A nanobody against a HypC family chaperone, one replacement at a time

The starting design was a nanobody that rested its three CDR loops against the strands of its target, a bacterial HypC/HybG/HupF family hydrogenase formation chaperone, with CDR2 reaching over to a helix. All structures and binding effects here were computed, and experiments might tell a different story.

Target sequence: MCLAIPGELVSIDASGVMPMGVVRFAGVSRTVCLACTPEARVGDYVVVHAGYAMAVVDAAAAQETLALLGQ

Starting nanobody: QVQLQESGGGLVQPGGSLRLSCAASGFTLSESYMSWVRQAPGEGREWVSDISSKVGFTFYADSVKGRFTIARDNVKNTLYLLMDSLKSDDTAVYYCARPGGKESDGGDAYDHWGQGTQVTVSS

The predicted pose of the binder on its target:
């Protein structure tokens, strides 16, 4: 699995000390820490590194990447 | 209250086609990431297909790519799986599911899924 693909944030759990979310990549779900991206909302695309969402990326940019990979 | 109800399964011959439906209530389907998952008797769950929220990017397992199509109807709040060129290996209970459950030891989690619909491919 190439982790360069943006993933969609499908849920957020802010009940603990650190905000956590679940990010979906084509059949794969990963739990990530959202502390570095407090602006992230369900439905946003994020780039993940070392268990953290590092950036919220533009849906248009994510779309270009996903369309290229889906061809 | 989130509910998912699958329908449209049945008995079909190899090479045949079938359309599965998943009626969603309690949430707007087009604003959620959604999946189809299947499970043959005595086996684990196998991911089949995903559709992303809003824009609706589609993803398929290699075993079904080119034969299955995931789609949704936002007016009816219904998710579909169009299945062509069916093979005996496609025999399973098919579930629509919403990713985004809690973290689990194995990674993947779904917070809701339906009762499933049986697809049987036999000659």
């Amino acid at each position: 699995m190439c982790l360069a693909i943006p993933g969609e944030l499908v849920s957020i759990d802010a009940s603990g000390v650190m905000p956590m979310g679940v990010v979906r990549f084509a059949g794969v779900s990963r739990t990530v820490c959202l502390a570095c991206t407090p602006e992230a909302r369900v439905g946003d695309y994020v780039v993940v590194h070392a268990g953290y969402a590092m950036a919220v990326v533009d849906a248009a940019a994510a779309q270009e990447t996903l369309a290229l990979l889906g061809q | 209250q989130v509910q998912l109800q699958e329908s449209g399964g049945g008995l079909v011959q190899p090479g045949g086609s079938l359309r599965l439906s998943c009626a969603a209530s309690g949430f707007t389907l087009s604003e959620s990431y959604m999946s189809w998952v299947r499970q043959a008797p005595g086996e684990g769950r196998e991911w089949v297909s995903d559709i992303s929220s809003k824009v609706g990017f589609t993803f398929y397992a290699d075993s079904v790519k080119g034969r299955f199509t995931i789609a949704r109807d936002n007016v009816k709040n219904t998710l579909y799986l169009l299945m062509d060129s069916l093979k005996s290996d496609d025999t399973a209970v098919y579930y629509c599911a919403r990713p985004g459950g809690k973290e689990s030891d194995g990674g993947d989690a779904y917070d809701h899924w339906g009762q499933g619909t049986q697809v049987t491919v036999s000659s």

Residues are numbered sequentially along each chain, with no antibody scheme. The target's Arg24 formed a salt bridge with the binder's Asp50 and was surrounded by binder Tyr33, Ser35, Pro99 and Tyr110. Nearby, binder Trp47 covered the target loop at Ala26 and Gly27, while binder Phe57 and Phe59 met the helix.

The first design changed glutamate 103 to threonine and was predicted to strengthen binding. Both side chains at this CDR3 position leaned against target Thr31, so the contacts alone did not explain the gain. Shedding a negative charge beside a fairly acidic target may have helped. This design became the baseline.

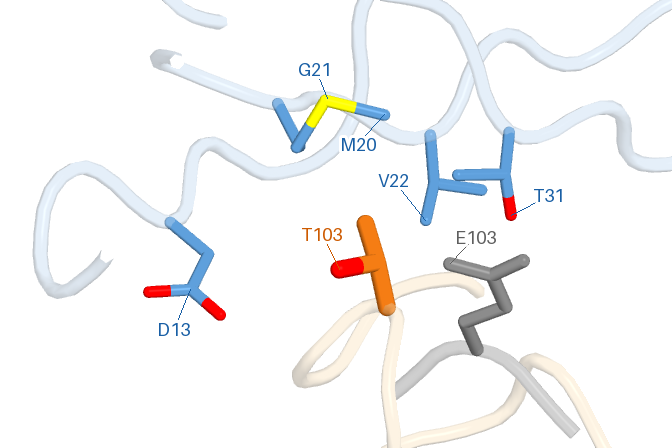
Glutamate 103 to threonine is shown near target Met20 and Thr31, with the old side chain gray, the new one orange and target residues blue. Each close-up shows one of several predicted models, with close polar atoms joined by dashes; only those that persist from model to model count as bonds in the text.

Changing serine 53 to glycine, in CDR2, left predicted binding about the same. Serine had hydrogen-bonded to target Glu8 through backbone and side chain, whereas glycine only grazed it. Binder Ser52 picked up a bond to Glu8 and binder Lys54 met target Gly43, perhaps making up the difference. The baseline kept serine.

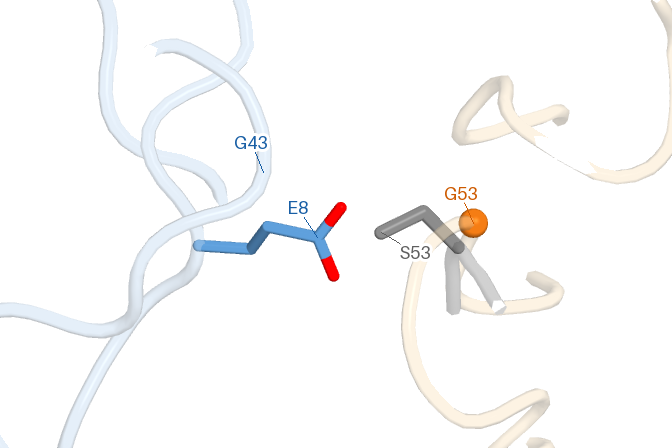
Serine 53 to glycine is shown with target Glu8 and Gly43.

In CDR3, proline 99 to phenylalanine was predicted to weaken binding. The ring kept proline's contact with target Arg24 and reached target Val10, but binder Ser35 lost its hydrogen bond to the arginine and binder Tyr110 no longer lay against it. The added bulk probably disturbed those neighbors.

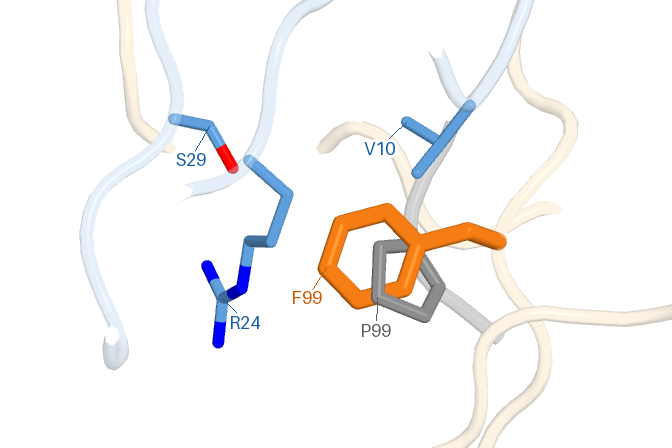
Proline 99 to phenylalanine appears beside target Val10, Arg24 and Ser29.

Proline 99 to glutamate weakened predicted binding greatly. Yet glutamate added a salt bridge to target Arg24, a hydrogen bond to target Ser29 and contact with target Val10. Those gains did not explain the result; proline may have been holding the base of the loop in a useful shape.

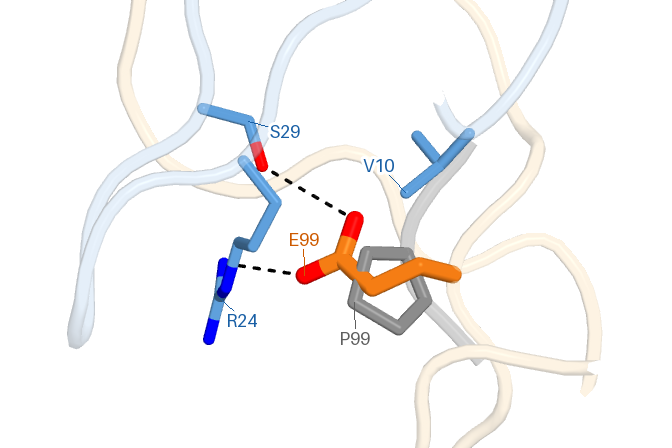
Target Val10, Arg24 and Ser29 frame proline 99 to glutamate.

Back in CDR2, serine 53 to asparagine was predicted to weaken binding. Asparagine preserved the hydrogen bonding to target Glu8 and also pressed against it, while binder Val55 reached target Gln63. The contacts offered no clear reason for the decline.

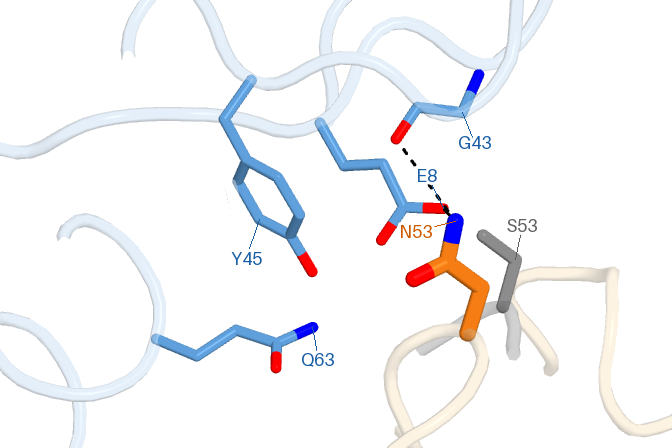
Serine 53 to asparagine is shown among target Glu8, Gly43, Tyr45 and Gln63.

Threonine 103 to tyrosine made little difference to predicted binding. The large ring rested on target Thr31 just as threonine had and found no new partner, suggesting that size alone bought nothing here. Threonine stayed in the baseline.

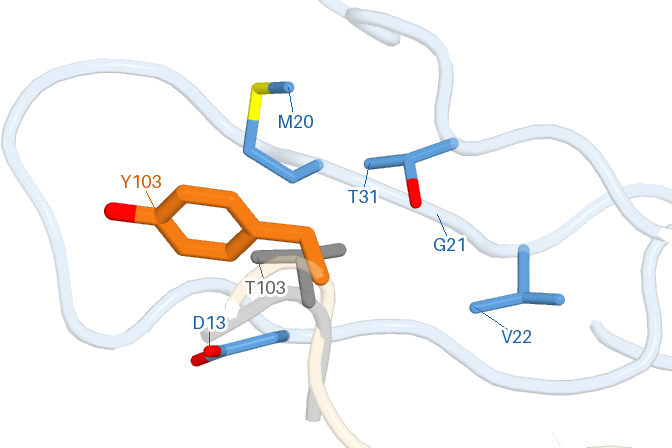
Threonine 103 to tyrosine appears near target Asp13, Met20 and Thr31.

With glycine 100 to serine, in CDR3, binding was predicted to weaken. Glycine had brushed target Val10 and Ser11, and serine merely brushed target Val22. Binder Gly107 gained a backbone hydrogen bond with target Ser29, but binder Tyr110 stopped resting against target Arg24. Even a small side chain apparently rearranged the loop.

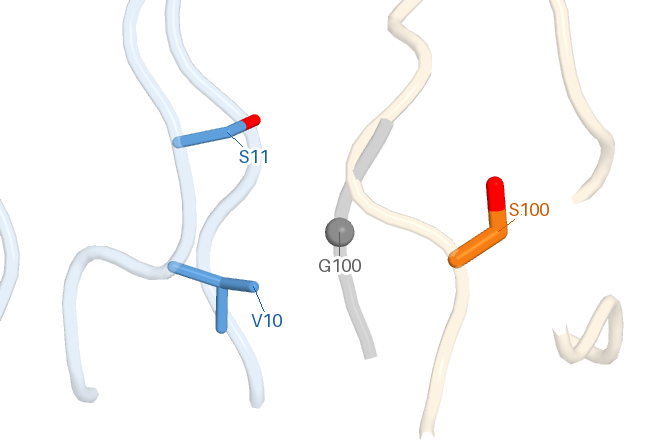
Glycine 100 to serine is shown with target Val10 and Ser11.

The next replacement, serine 52 to phenylalanine, was predicted to weaken binding. In the baseline this CDR2 serine only skimmed target Glu8 and Tyr45. The ring nestled against target Phe25, Tyr45 and Leu66, and new hydrogen bonds appeared nearby. The richer contacts did not account for the loss, though fitting the ring may have strained the loop.

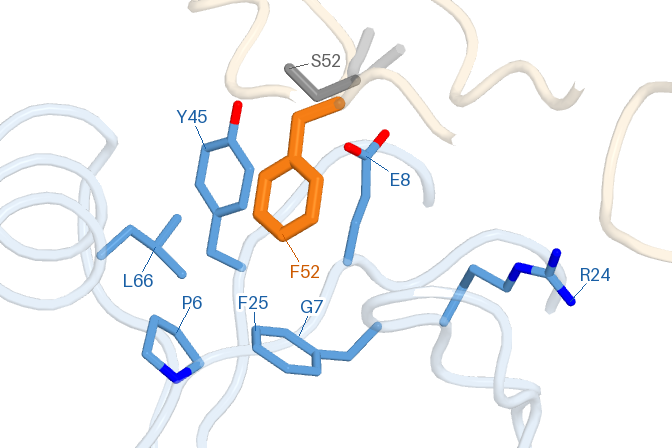
Serine 52 to phenylalanine appears among target Glu8, Phe25, Tyr45 and Leu66.

Predicted binding held roughly steady with tyrosine 110 to phenylalanine. Removing the hydroxyl cost this CDR3 residue its hydrogen bond to target Arg24, but the ring still lay against the arginine. The hydrogen bond therefore seemed dispensable, although the baseline retained tyrosine.

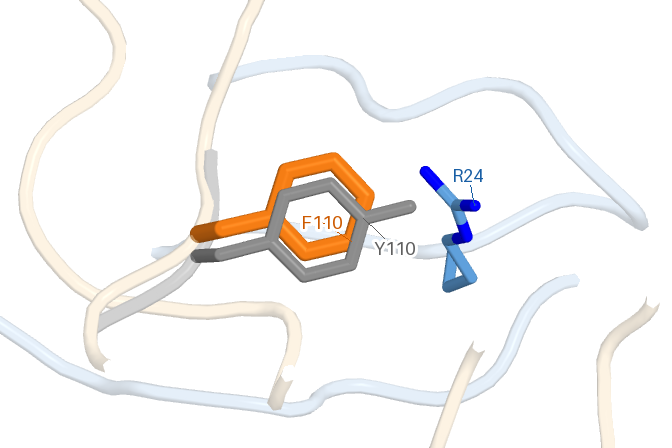
Tyrosine 110 to phenylalanine is shown beside target Arg24.

Aspartate 50 to tyrosine, in CDR2, was predicted to weaken binding severely. Aspartate had supplied the salt bridge to target Arg24 and a hydrogen bond to the backbone of target Gly27. With tyrosine, the nanobody could not be placed reliably on the target. A bulky neutral ring was presumably a poor substitute for a compact negative charge.

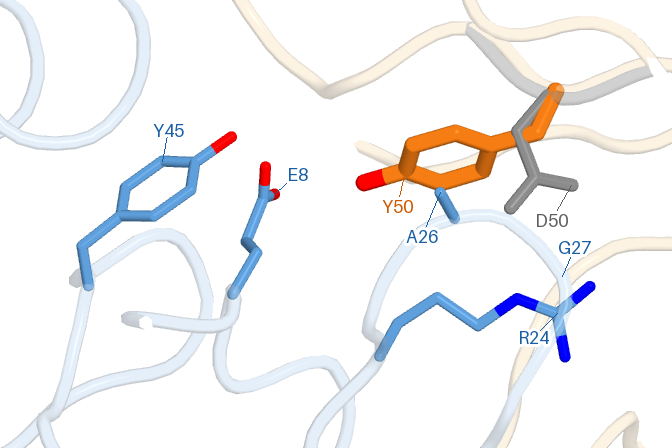
Aspartate 50 to tyrosine is overlaid on the baseline pose, near target Arg24, Ala26 and Gly27.

Glycine 100 to valine sharply weakened predicted binding. Where glycine had made only glancing contact, valine's backbone hydrogen-bonded to target Ser11, but binder Gly101 lost its own bond to that serine. Binder Lys102 and Asp108 found new partners in target Ser29 and Arg24, respectively. A branched residue restricts the backbone far more than glycine does, and may have forced a less favorable loop shape.

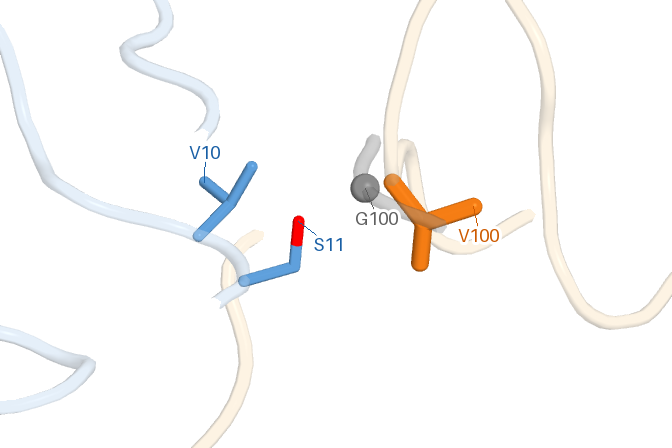
Glycine 100 to valine appears next to target Val10 and Ser11.

Binding was also predicted to weaken greatly with proline 99 to aspartate. Proline's simple contact with target Arg24 gave way to a salt bridge, along with a hydrogen bond to target Ser29. Aspartate touched target Val10, which binder Tyr33 let go. Like glutamate, it suggested that another acid beside an already paired arginine could not repay the loss of proline.

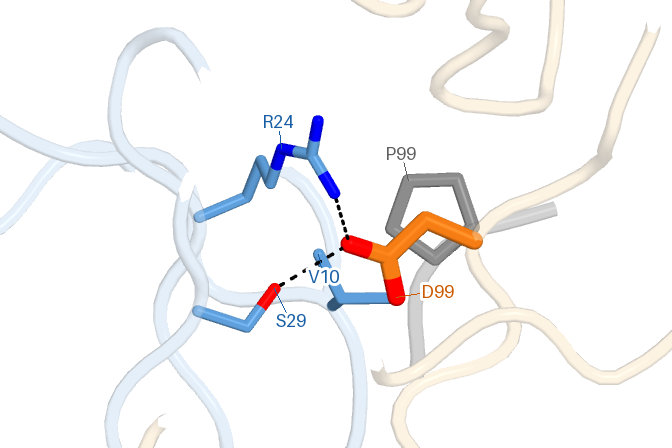
Proline 99 to aspartate is shown with target Val10, Arg24 and Ser29.

Threonine 103 to valine left predicted binding essentially unchanged and was not carried forward. Valine kept the contact with target Thr31 and added target Met20 and Gly21. Threonine, tyrosine and valine had now fared alike, supporting the idea that the earlier gain came from removing glutamate.

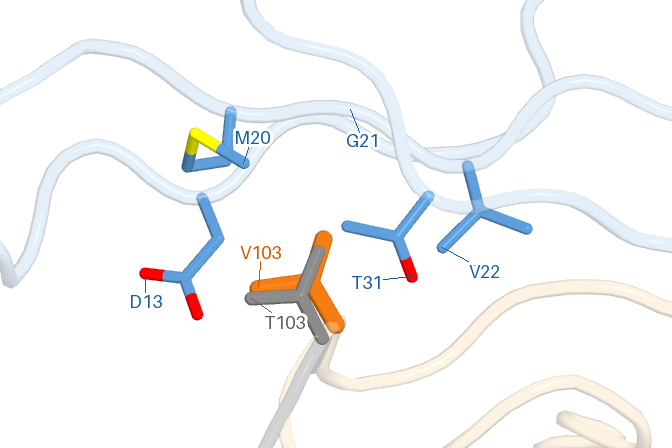
Threonine 103 to valine appears beside target Met20, Gly21 and Thr31.

In CDR1, serine 35 to tyrosine was predicted to weaken binding. Serine's hydrogen bond to target Arg24 was exchanged for contact through the ring. Binder Tyr110 lost its hold on that arginine, and binder Gly101 its bond to target Ser11. The new ring likely crowded a site that suited a small polar group.

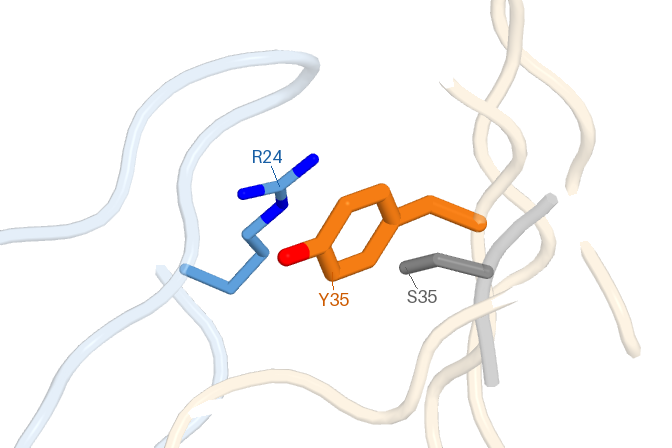
Serine 35 to tyrosine is shown next to target Arg24.

Aspartate 50 to alanine weakened predicted binding drastically, and no dependable bound arrangement emerged. A methyl group could offer neither the salt bridge to target Arg24 nor the hydrogen bond to target Gly27. Since both a small and a large replacement had been so costly, the missing carboxylate was the likeliest cause.

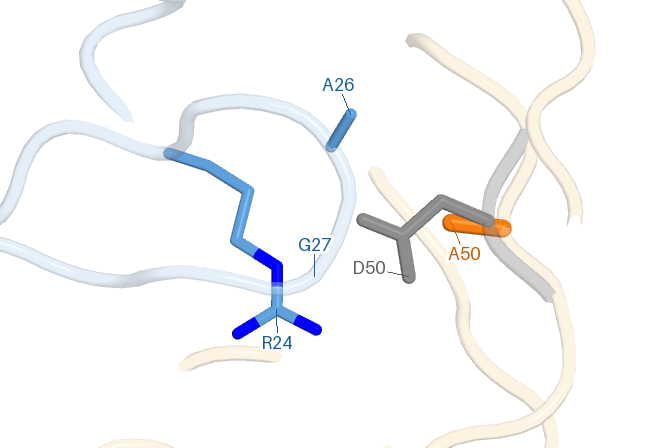
Aspartate 50 to alanine is superimposed on the baseline pose, with target Arg24, Ala26 and Gly27.

A design carrying serine 52 to leucine was predicted to bind more weakly. Leucine, like serine, only grazed target Glu8 and Tyr45, and it added a faint touch on target Leu66. Taken with phenylalanine, this suggested that larger hydrophobic groups did not suit the position.

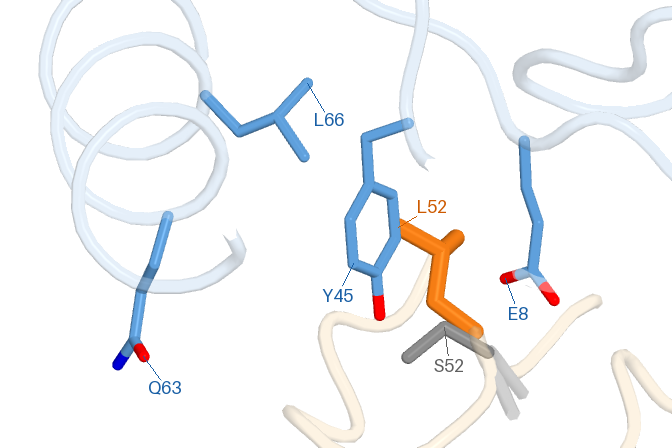
Serine 52 to leucine appears among target Glu8, Tyr45, Gln63 and Leu66.

Tyrosine 110 to glutamine was predicted to weaken binding by a wide margin. Tyrosine had both hydrogen-bonded to target Arg24 and lain against it, whereas glutamine made no lasting contact with the target. Because phenylalanine had been tolerated, the ring seemed to be what mattered, as fits the attraction between aromatic faces and arginine's flat, positive end.

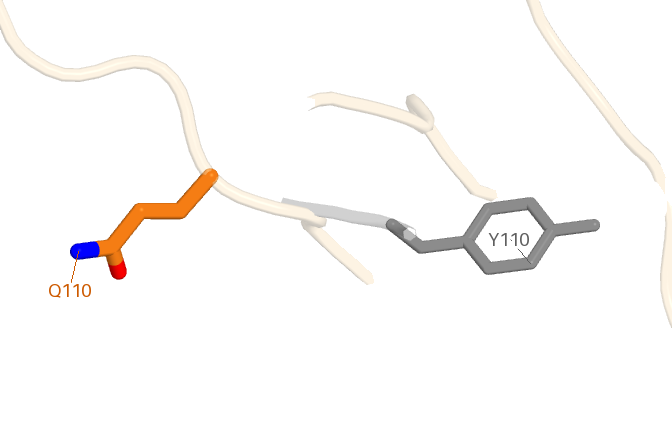
Tyrosine 110 to glutamine is shown with the old binder laid onto the new pose and no target residue near enough to draw.

Glycine 100 to tyrosine weakened predicted binding. Tyrosine turned glycine's light touch on target Ser11 into close contact and a backbone hydrogen bond, but the nanobody shifted. As with valine, binder Lys102 and Asp108 gained partners while Gly101 lost its bond, and here binder Tyr110 also stopped resting on target Arg24. Every replacement tried had been harmful, pointing to a need for glycine's backbone freedom.

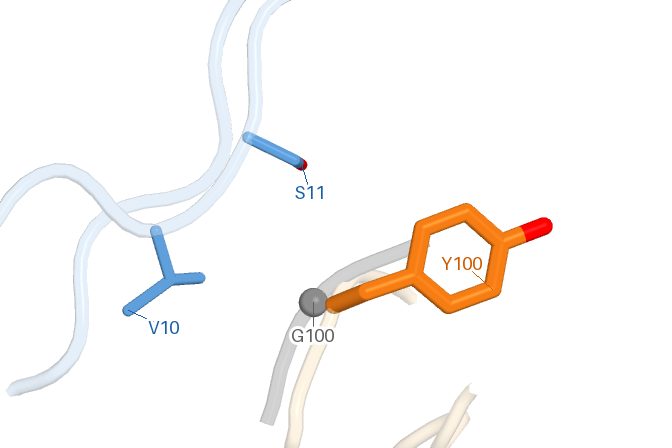
Glycine 100 to tyrosine is shown beside target Val10 and Ser11.

Phenylalanine 57 to leucine, in CDR2, was predicted to strengthen binding. In the baseline the ring had leaned on target Gln63, while leucine met both Gln63 and Leu66 of that helix. Binder Val55 also reached Gln63, and binder Phe59 gave up Leu66. The smaller, more flexible side chain may have fitted the helix better, and it was kept.

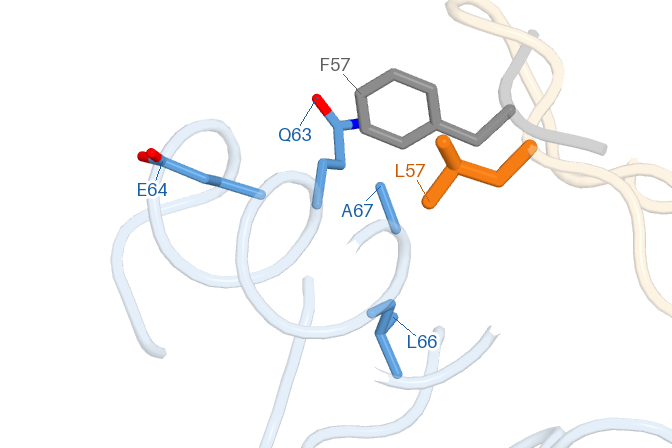
Phenylalanine 57 to leucine appears with target Gln63, Glu64, Leu66 and Ala67.

The best design overall thus combined glutamate 103 to threonine with phenylalanine 57 to leucine. It was predicted to bind far more strongly than the starting nanobody, and its interface was modelled with confidence.

Final nanobody: QVQLQESGGGLVQPGGSLRLSCAASGFTLSESYMSWVRQAPGEGREWVSDISSKVGLTFYADSVKGRFTIARDNVKNTLYLLMDSLKSDDTAVYYCARPGGKTSDGGDAYDHWGQGTQVTVSS

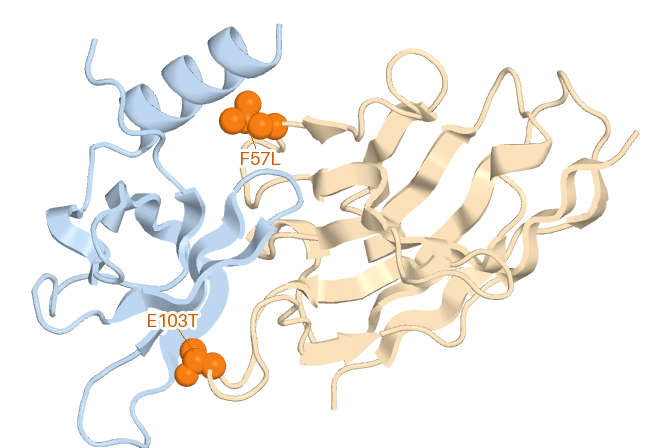
The whole final complex is shown with the target pale blue, the binder pale orange and the side chains that differ from the start as orange spheres.

What the predictions favored, above all, was an undisturbed setting for target Arg24. On the binder, that meant aspartate at 50, an aromatic ring at 110, a small polar serine at 35 and proline at 99, with glycine at 100 apparently preserving the loop's shape. Binder Tyr33 and Trp47 also lined the interface, though neither was varied.

Farther out, the predictions favored leucine at binder position 57 against the target helix, an uncharged residue at 103, and small residues at 52 and 53 near target Glu8. They argued against removing the acid at 50 or the ring at 110, adding an acid at 99, and putting bulk at 35, 52, 99 or 100, even when a replacement brought attractive new contacts of its own.